# Mutating a minibinder against ribonuclease VapC45

The target is ribonuclease VapC45 from Streptosporangiaceae.

Target sequence: MSPPEQPRRFFVDRSLGRVAVPKLLREAGWDLITLAEHYGVPQDETIEDTRWIEDSAKLGWAVLMKDKRIRYRQAEIAAVIEHQARCFVITRGDLTSAAYAERFITNQQAVFAASNSPGPFIYAVHTDRLERLYPPHA

Starting binder: QLDEDGLTAAEYHRKQKAAALAKAAEIRALIERLESPRARREFERKLALYEPMIDHPLALMYIMQLYVYLRRQLRREAARQ

Backbone model:
């Protein structure tokens, strides 16, 4: 049996919460830092999305987030492209914390494999597959 | 039926299309500011490829990619000696 591919560090956006999702992902073996851990509390509440997209990209971290309207966020899309960010986005806002974590964990092999490629990219994370939203053509 | 912004999915799509059209117009004006005639022709060609796709669900991502690269080129021309 080949050893598992070593996970890359992930940045967990505040949209996924500070506690339950990060805990479940760490229990599954993911190496991550949350927005709150990186910037501190309460500063984490006011960091602009384009700022933490830039910062995480420069630190070499792939992003985990949720946003049902990601394909319409001009400033965030521009930041992803400009800074070559690598983003994995759940495009539902109505799931439990366990269900958010389950989506990432179910897709772990695909997420880790994609995270080894340079950005910029945005993947939507569905129940059991990834959909590439950016770049628009393979 | 409303999202975090108080909009239906249909209203959000309509706003996305309007934003993509406005950005395309902005891109066309910015292309005229490029100093390099070759760069102007290249960005004009790329814009022409995206305009027929304005109703595509990812239209804004296509247009924003071109916008980011155009702004980058404009900054590079402004910085040259």
């Amino acid at each position: 049996m080949s050893p598992p591919e070593q996970p890359r560090r992930f940045f967990v956006d505040r949209s996924l919460g500070r506690v339950a999702v990060p805990k479940l992902l760490r229990e599954a073996g993911w190496d991550l830092i949350t927005l709150a851990e990186h910037y501190g509390v309460p500063q984490d509440e006011t960091i602009e999305d384009t700022r933490w997209i830039e910062d995480s990209a420069k630190l070499g971290w792939a992003v985990l987030m949720k946003d049902k309207r990601i394909r319409y966020r001009q400033a965030e899309i521009a930041a992803v492209i400009e800074h070559q960010a690598r983003c994995f986005v759940i495009t539902r806002g109505d799931l439990t914390s366990a269900a958010y974590a389950e989506r990432f964990i179910t897709n772990q092999q695909a997420v880790f494999a994609a995270s080894n490629s340079p950005g910029p990219f945005i993947y939507a994370v569905h129940t059991d597959r990834l959909e590439r939203l950016y770049p628009p053509h393979a | 039926q409303l999202d975090e912004d108080g909009l239906t999915a249909a209203e959000y799509h309509r706003k996305q299309k309007a934003a993509a059209l406005a950005k395309a117009a902005e891109i066309r004006a910015l292309i005229e500011r490029l100093e390099s005639p070759r760069a102007r022709r290249e960005f004009e060609r790329k814009l022409a490829l995206y305009e027929p796709m304005i109703d595509h669900p990812l239209a804004l991502m296509y247009i924003m990619q071109l916008y980011v690269y155009l702004r980058r080129q404009l900054r590079r021309e402004a910085a040259r000696q």

All structures and effects described here are computed predictions, untested by experiment.

## Design 1: M61->F

In terms of predicted binding, M61->F is neither a gain nor a loss relative to the parent, meaning the best design so far. Binder M61, on helix 3, lies against target I70, R71, I77, I122, L133 and Y134. Phenylalanine reaches all but I70, so this largely hydrophobic patch appears to tolerate a ring. The starting binder remains the parent.

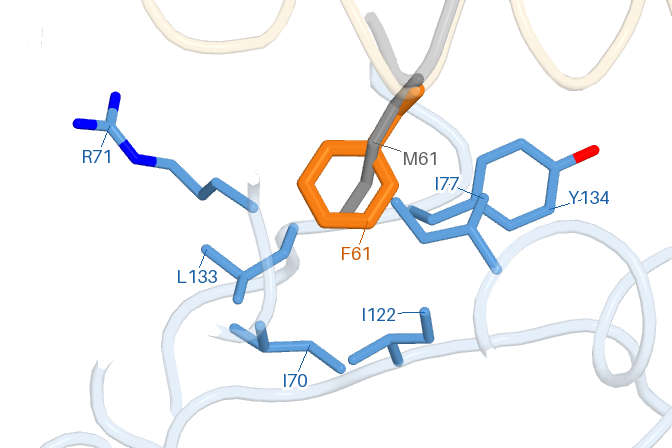
M61->F, with the old side chain gray, the new one orange, and target I70, R71, I77, I122, L133 and Y134 blue. Throughout, dashed lines are the polar contacts of just the one model drawn; a bond that most other predictions lack is treated as absent in the text.

## Design 2: M61->L

Swapping in M61->L is expected to leave a weaker binder. Leucine retains target R71, I77 and L133 but gives up I70, I122 and Y134. Binder D3 also loses its salt bridge to target R69, although that happens with phenylalanine too, at no net cost. Hydrophobicity alone seems insufficient, and M61 stays.

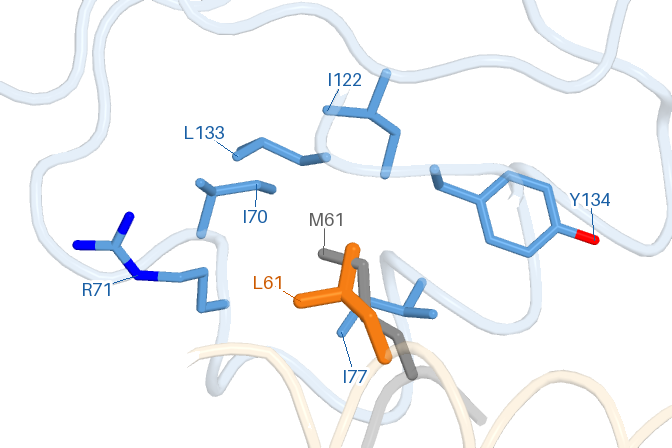
M61->L among target I70, R71, I77, I122, L133 and Y134.

## Design 3: L7->Y, Q16->N and M61->S

With L7->Y, Q16->N and M61->S, the modelled complex seems far more loosely bound. In the parent, loop residue L7 grazes target R69, and Q16 on helix 1 rests against target Y72. The variant cannot be placed reliably, so its contacts are unknown. Putting a small, polar serine against the hydrophobic patch is a plausible cause, but the effects cannot be separated. All three are dropped.

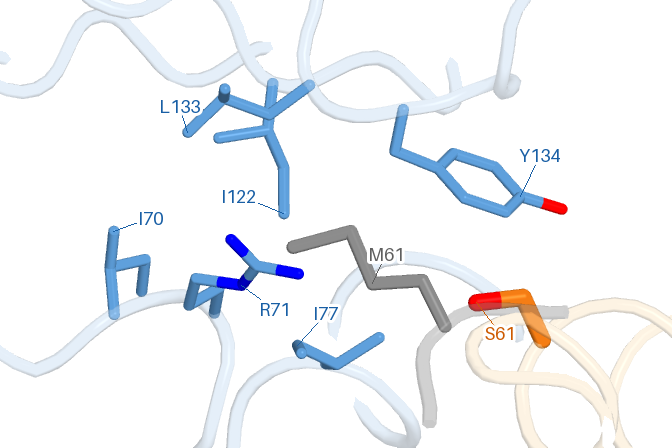
M61->S with target I70, R71, I77, I122, L133 and Y134.

## Design 4: V68->W

Were the binder to take on V68->W, the predicted result would be a large loss of binding. V68, on helix 3, fits against A78 and I81 of a target helix. No dependable binding geometry emerges with tryptophan, which is probably too bulky for the space between the helices. Valine is retained.

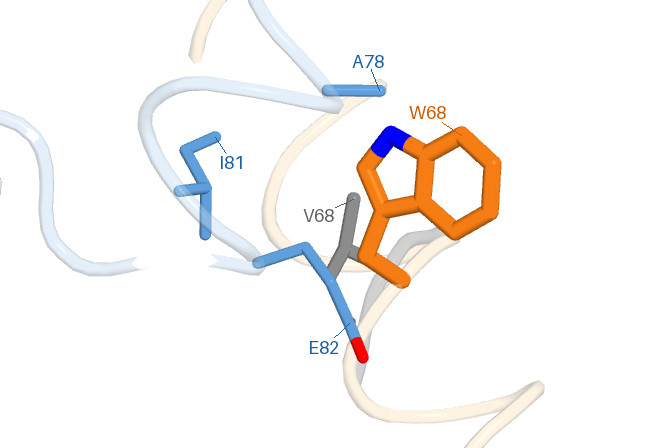
V68->W laid onto the parent's pose, beside target A78, I81 and E82.

## Design 5: M61->I

M61->I is predicted to favor complex formation. Isoleucine touches only target R71, I77 and Y134, so the extent of contact does not explain the gain. Its branch close to the backbone may give a better-fitting shape than leucine, with less flexibility to lose than methionine. This design becomes the parent.

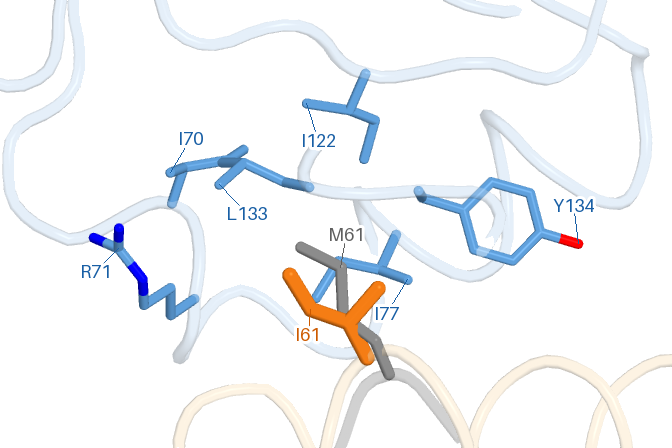
M61->I amid target I70, R71, I77, I122, L133 and Y134.

## Design 6: Q65->N

For computed binding, Q65->N is a large step backward from the parent. Q65, on helix 3, leans on target Y134 and hydrogen-bonds to it. Asparagine offers the same amide on a chain one carbon shorter and may fall short, though the variant yields no trustworthy structure to check. The mutation is discarded.

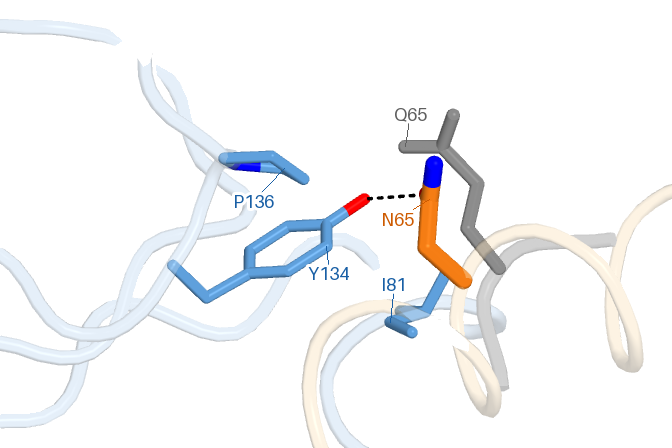
Q65->N near target I81, Y134 and P136.

## Design 7: Y62->W

Introducing Y62->W is expected to make a much stronger binder. Either ring at this helix 3 position sits against target P136, but tryptophan adds a hydrogen bond to the backbone of target L133. The indole NH can donate to a backbone carbonyl, which probably helps anchor the ring. W62 joins I61 in the parent.

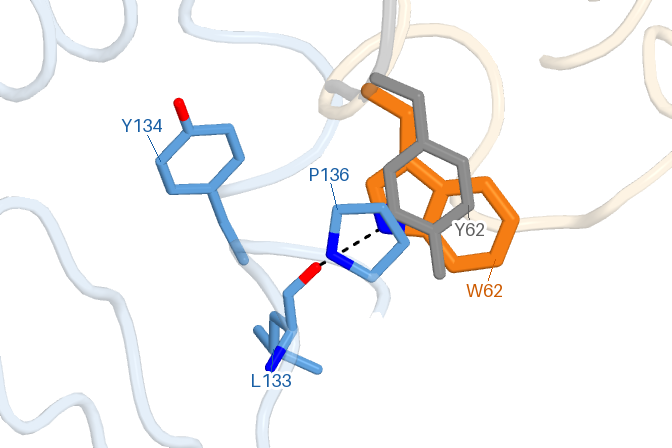
Y62->W with target L133, Y134 and P136.

## Design 8: L58->A

With L58->A, the predicted complex seems much more loosely bound. L58, in a binder loop, nestles against target L133, whereas alanine merely brushes target R71. A salt bridge between binder D5 and target K68 also disappears. A methyl group seems too small to support this part of the interface, and the parent keeps leucine.

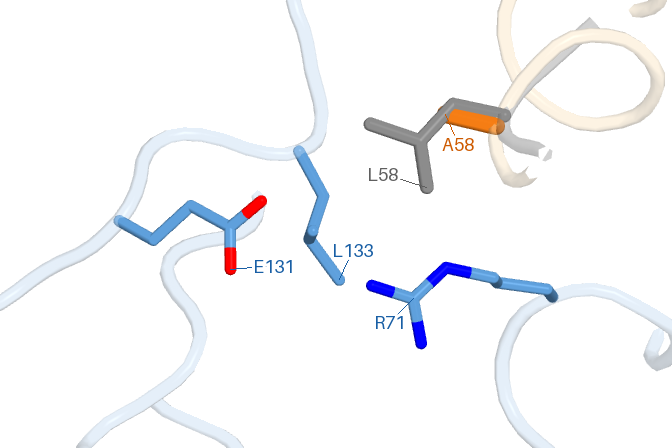
L58->A beside target R71, E131 and L133.

## Design 9: E4->D, Y12->R and L60->Y

Were the binder to adopt E4->D, Y12->R and L60->Y, the computed result would be a severe loss of binding. In the parent, loop residue E4 meets target K68, Y12 on helix 1 skims target R71 and Y72, and L60 on helix 3 contacts target Y72 and Q74. The variant has no reliable placement. Arginine might repel the nearby positive residues, or tyrosine might crowd leucine's site, but neither is tested alone. The parent stands.

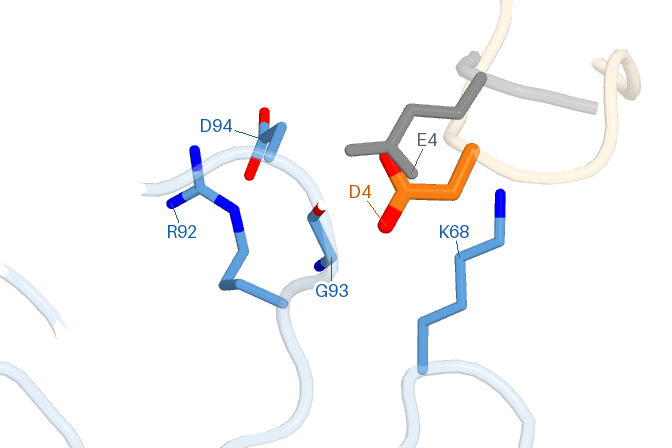
E4->D laid onto the parent's pose, near target K68, R92, G93 and D94.

## Design 10: A19->L

A19->L likely leaves complex formation unaffected, according to the prediction. Alanine on helix 1 hardly reaches target Y72, while leucine settles against the ring. An added contact need not bring added benefit, and A19 stays.

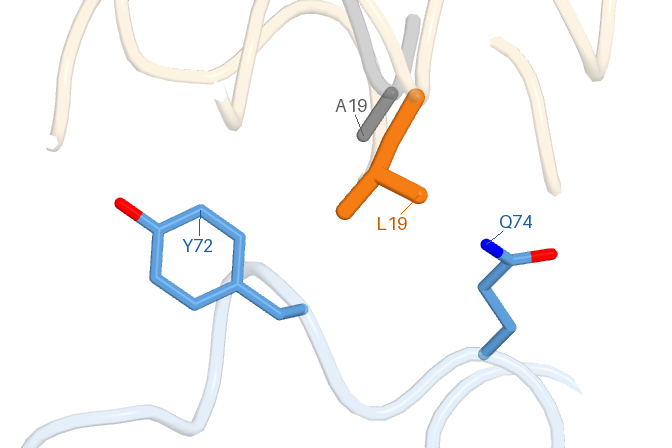
A19->L next to target Y72 and Q74.

## Design 11: L21->E, L58->N and Q65->E

In terms of modelled binding, the combination of L21->E, L58->N and Q65->E is an improvement over the parent. Binder position 21, on helix 1, has no consistent target contact before or after. N58 preserves the contact with target L133 that alanine loses, and adds a hydrogen bond to target R71. E65, with the same reach as glutamine, keeps both the packing and the hydrogen bond with target Y134.

Elsewhere, binder Y12 gains a hydrogen bond to the backbone of target K68. The new bonds may account for the gain, but no single mutation can be credited. All three pass into the parent.

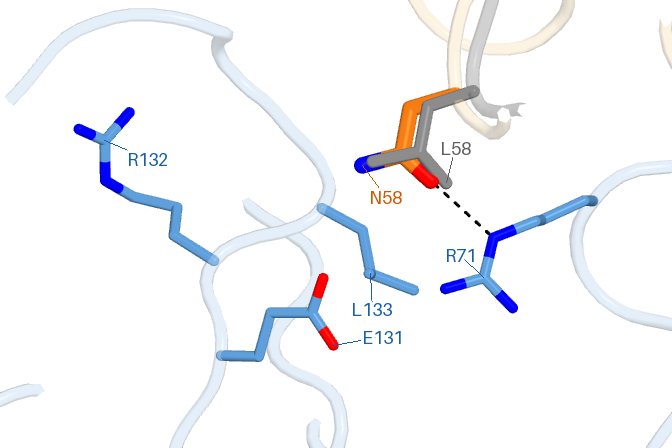
L58->N with target R71, E131, R132 and L133.

## Design 12: E4->G, R72->Q and R75->N

Swapping in E4->G, R72->Q and R75->N is predicted to leave an about equally good binder. Glycine removes a salt bridge to target K68, along with a close approach to the like-charged target D94. On helix 3, the other mutations remove both salt bridges to target E82. These charge pairs may contribute little, or the effects may cancel. The parent is unchanged.

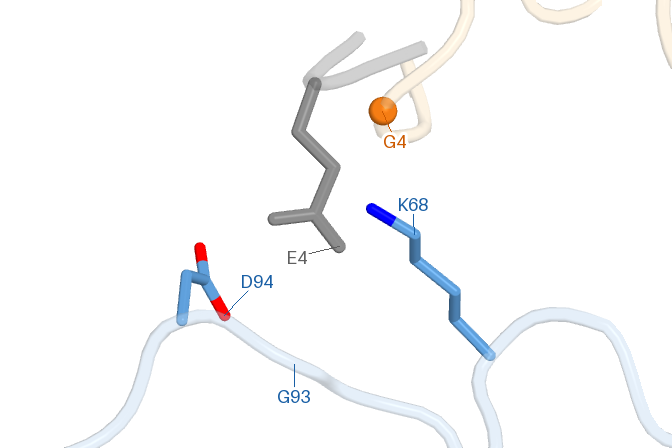
E4->G near target K68, G93 and D94.

## Design 13: K15->R

With K15->R, the computed complex seems about as tightly bound. Both long, positive side chains extend from helix 1 to lie against target Y72. Binder Y12 loses its hydrogen bond to the target K68 backbone, suggesting that this bond is dispensable. K15 is kept.

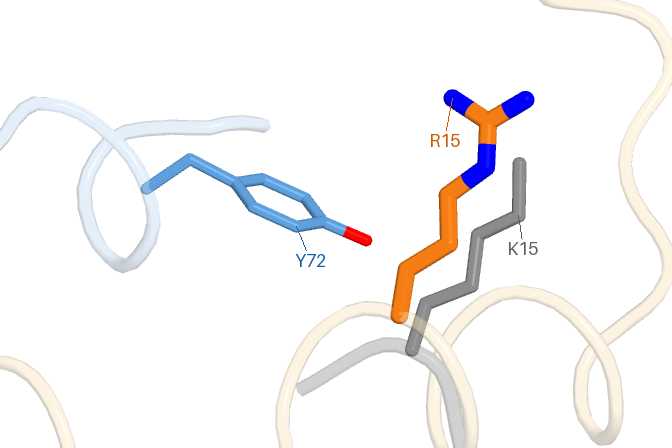
K15->R beside target Y72.

## Design 14: Q16->E, M64->L and E65->K

Were the binder to carry Q16->E, M64->L and E65->K, the expected result would be a large loss of binding. Binder residue 16 still touches target R71 and Y72 but loses a backbone hydrogen bond with the latter. On helix 3, L64 keeps target Q74 and I77 but misses A78, and K65 touches target Y134 without hydrogen-bonding to it. Binder E4 and Y12 also lose their polar links to target K68. Any of these losses could contribute, and the set is rejected.

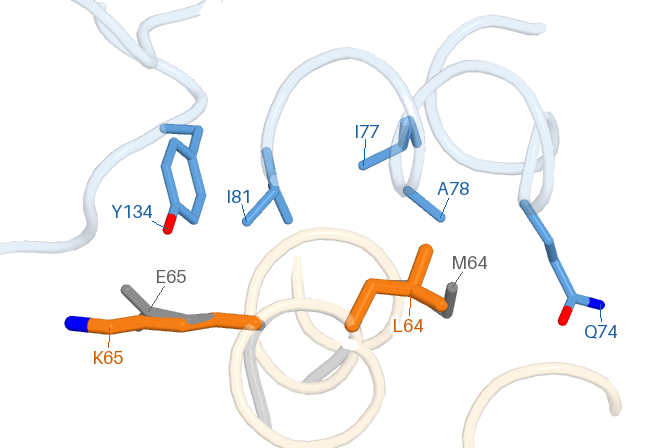
M64->L and E65->K with target Q74, I77, A78, I81 and Y134.

## Design 15: I61->G

I61->G is predicted to strongly disfavor complex formation. In the current parent, I61 is seated against target R71, I77, L133 and Y134, while glycine makes only glancing contacts. Binder Y12 and K15 lose interactions too. Removing the side chain probably leaves a cavity and may also destabilize helix 3, so I61 stays.

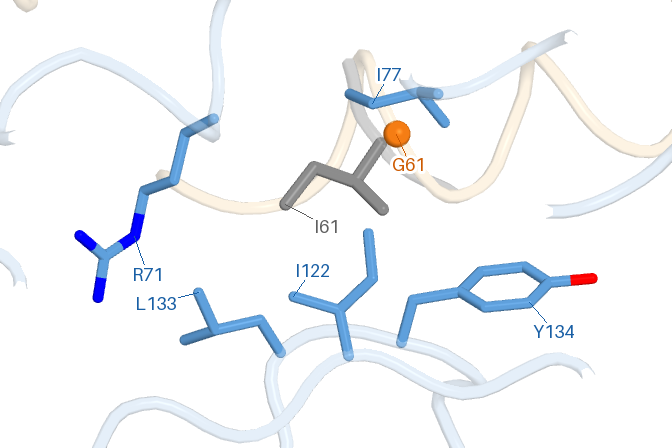
I61->G among target R71, I77, I122, L133 and Y134.

## Design 16: R72->K

For predicted binding, R72->K is neither a gain nor a loss. Lysine preserves the charge but scarcely reaches target E82, with which arginine forms a salt bridge. That bridge appears to be worth little, at least while binder R75 still pairs with E82. The parent is retained.

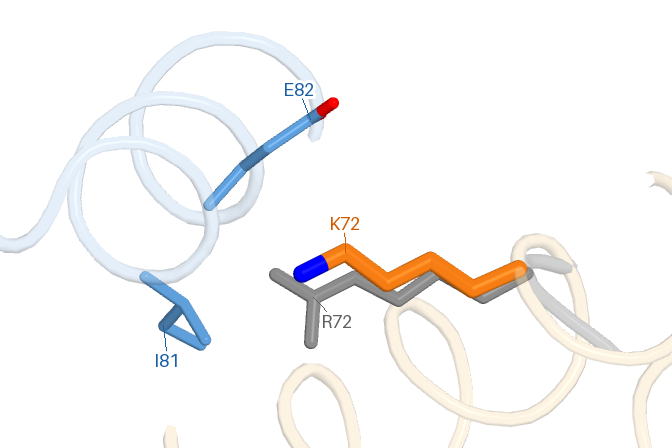
R72->K near target I81 and E82.

## Design 17: R72->Y

Introducing R72->Y is expected to leave a binder of much the same strength. The new tyrosine makes no lasting target contact, and the salt bridges from binder positions 72 and 75 to target E82 both vanish. Neither seems essential, perhaps because water solvates these charges nearly as well as they satisfy each other. The mutation is not carried forward.

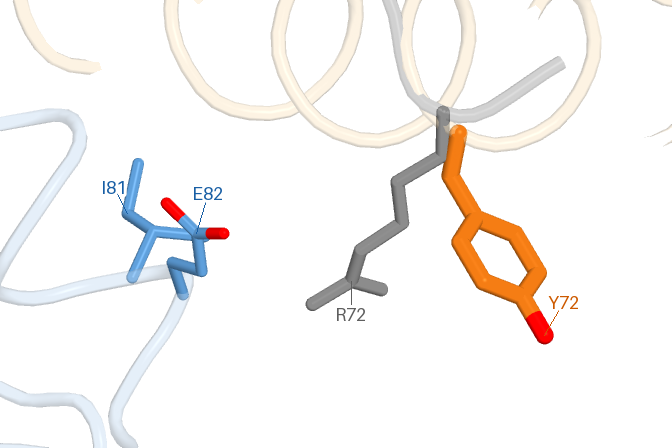
Binder mutation R72->Y beside target I81 and E82.

## What the target wants from a binder

The best design overall is design 11, which carries L21->E, L58->N, M61->I, Y62->W and Q65->E and is predicted to bind far better than the starting binder.

Final sequence: QLDEDGLTAAEYHRKQKAAAEAKAAEIRALIERLESPRARREFERKLALYEPMIDHPNALIWIMELYVYLRRQLRREAARQ

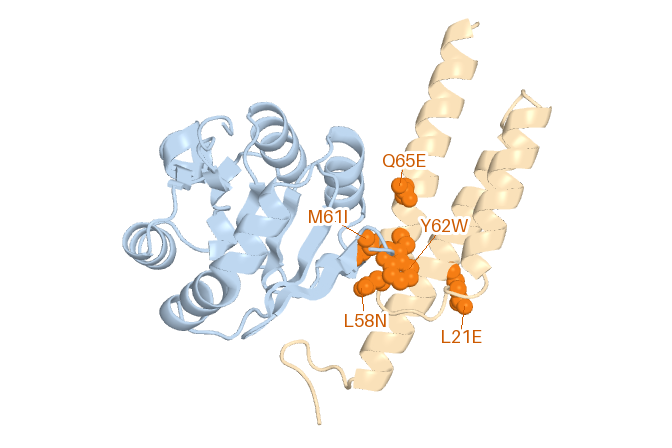
The whole final complex, with the target pale blue, the binder pale orange, and side chains that differ from the start as orange spheres.

The predictions favor an interface built on binder helix 3 and the loop before it. At position 61 they favor a substantial hydrophobic side chain of suitable shape, with isoleucine the best of those tried. At 62 they prefer tryptophan, which contacts target P136 and hydrogen-bonds to the target L133 backbone. Binder position 65 appears to need the reach and hydrogen bonding of glutamine or glutamate toward target Y134. Binder position 58 does well with leucine or asparagine against target L133, and 68 with a compact valine facing target A78 and I81.

The predictions argue against glycine or leucine at binder position 61, alanine at 58, asparagine at 65 and tryptophan at 68. Serine at 61, lysine at 65 and the mutations accompanying them are suspect only as sets, as is the combination at 4, 12 and 60. Larger side chains at binder positions 15 and 19, or removal of the salt bridges to target E82, make little predicted difference.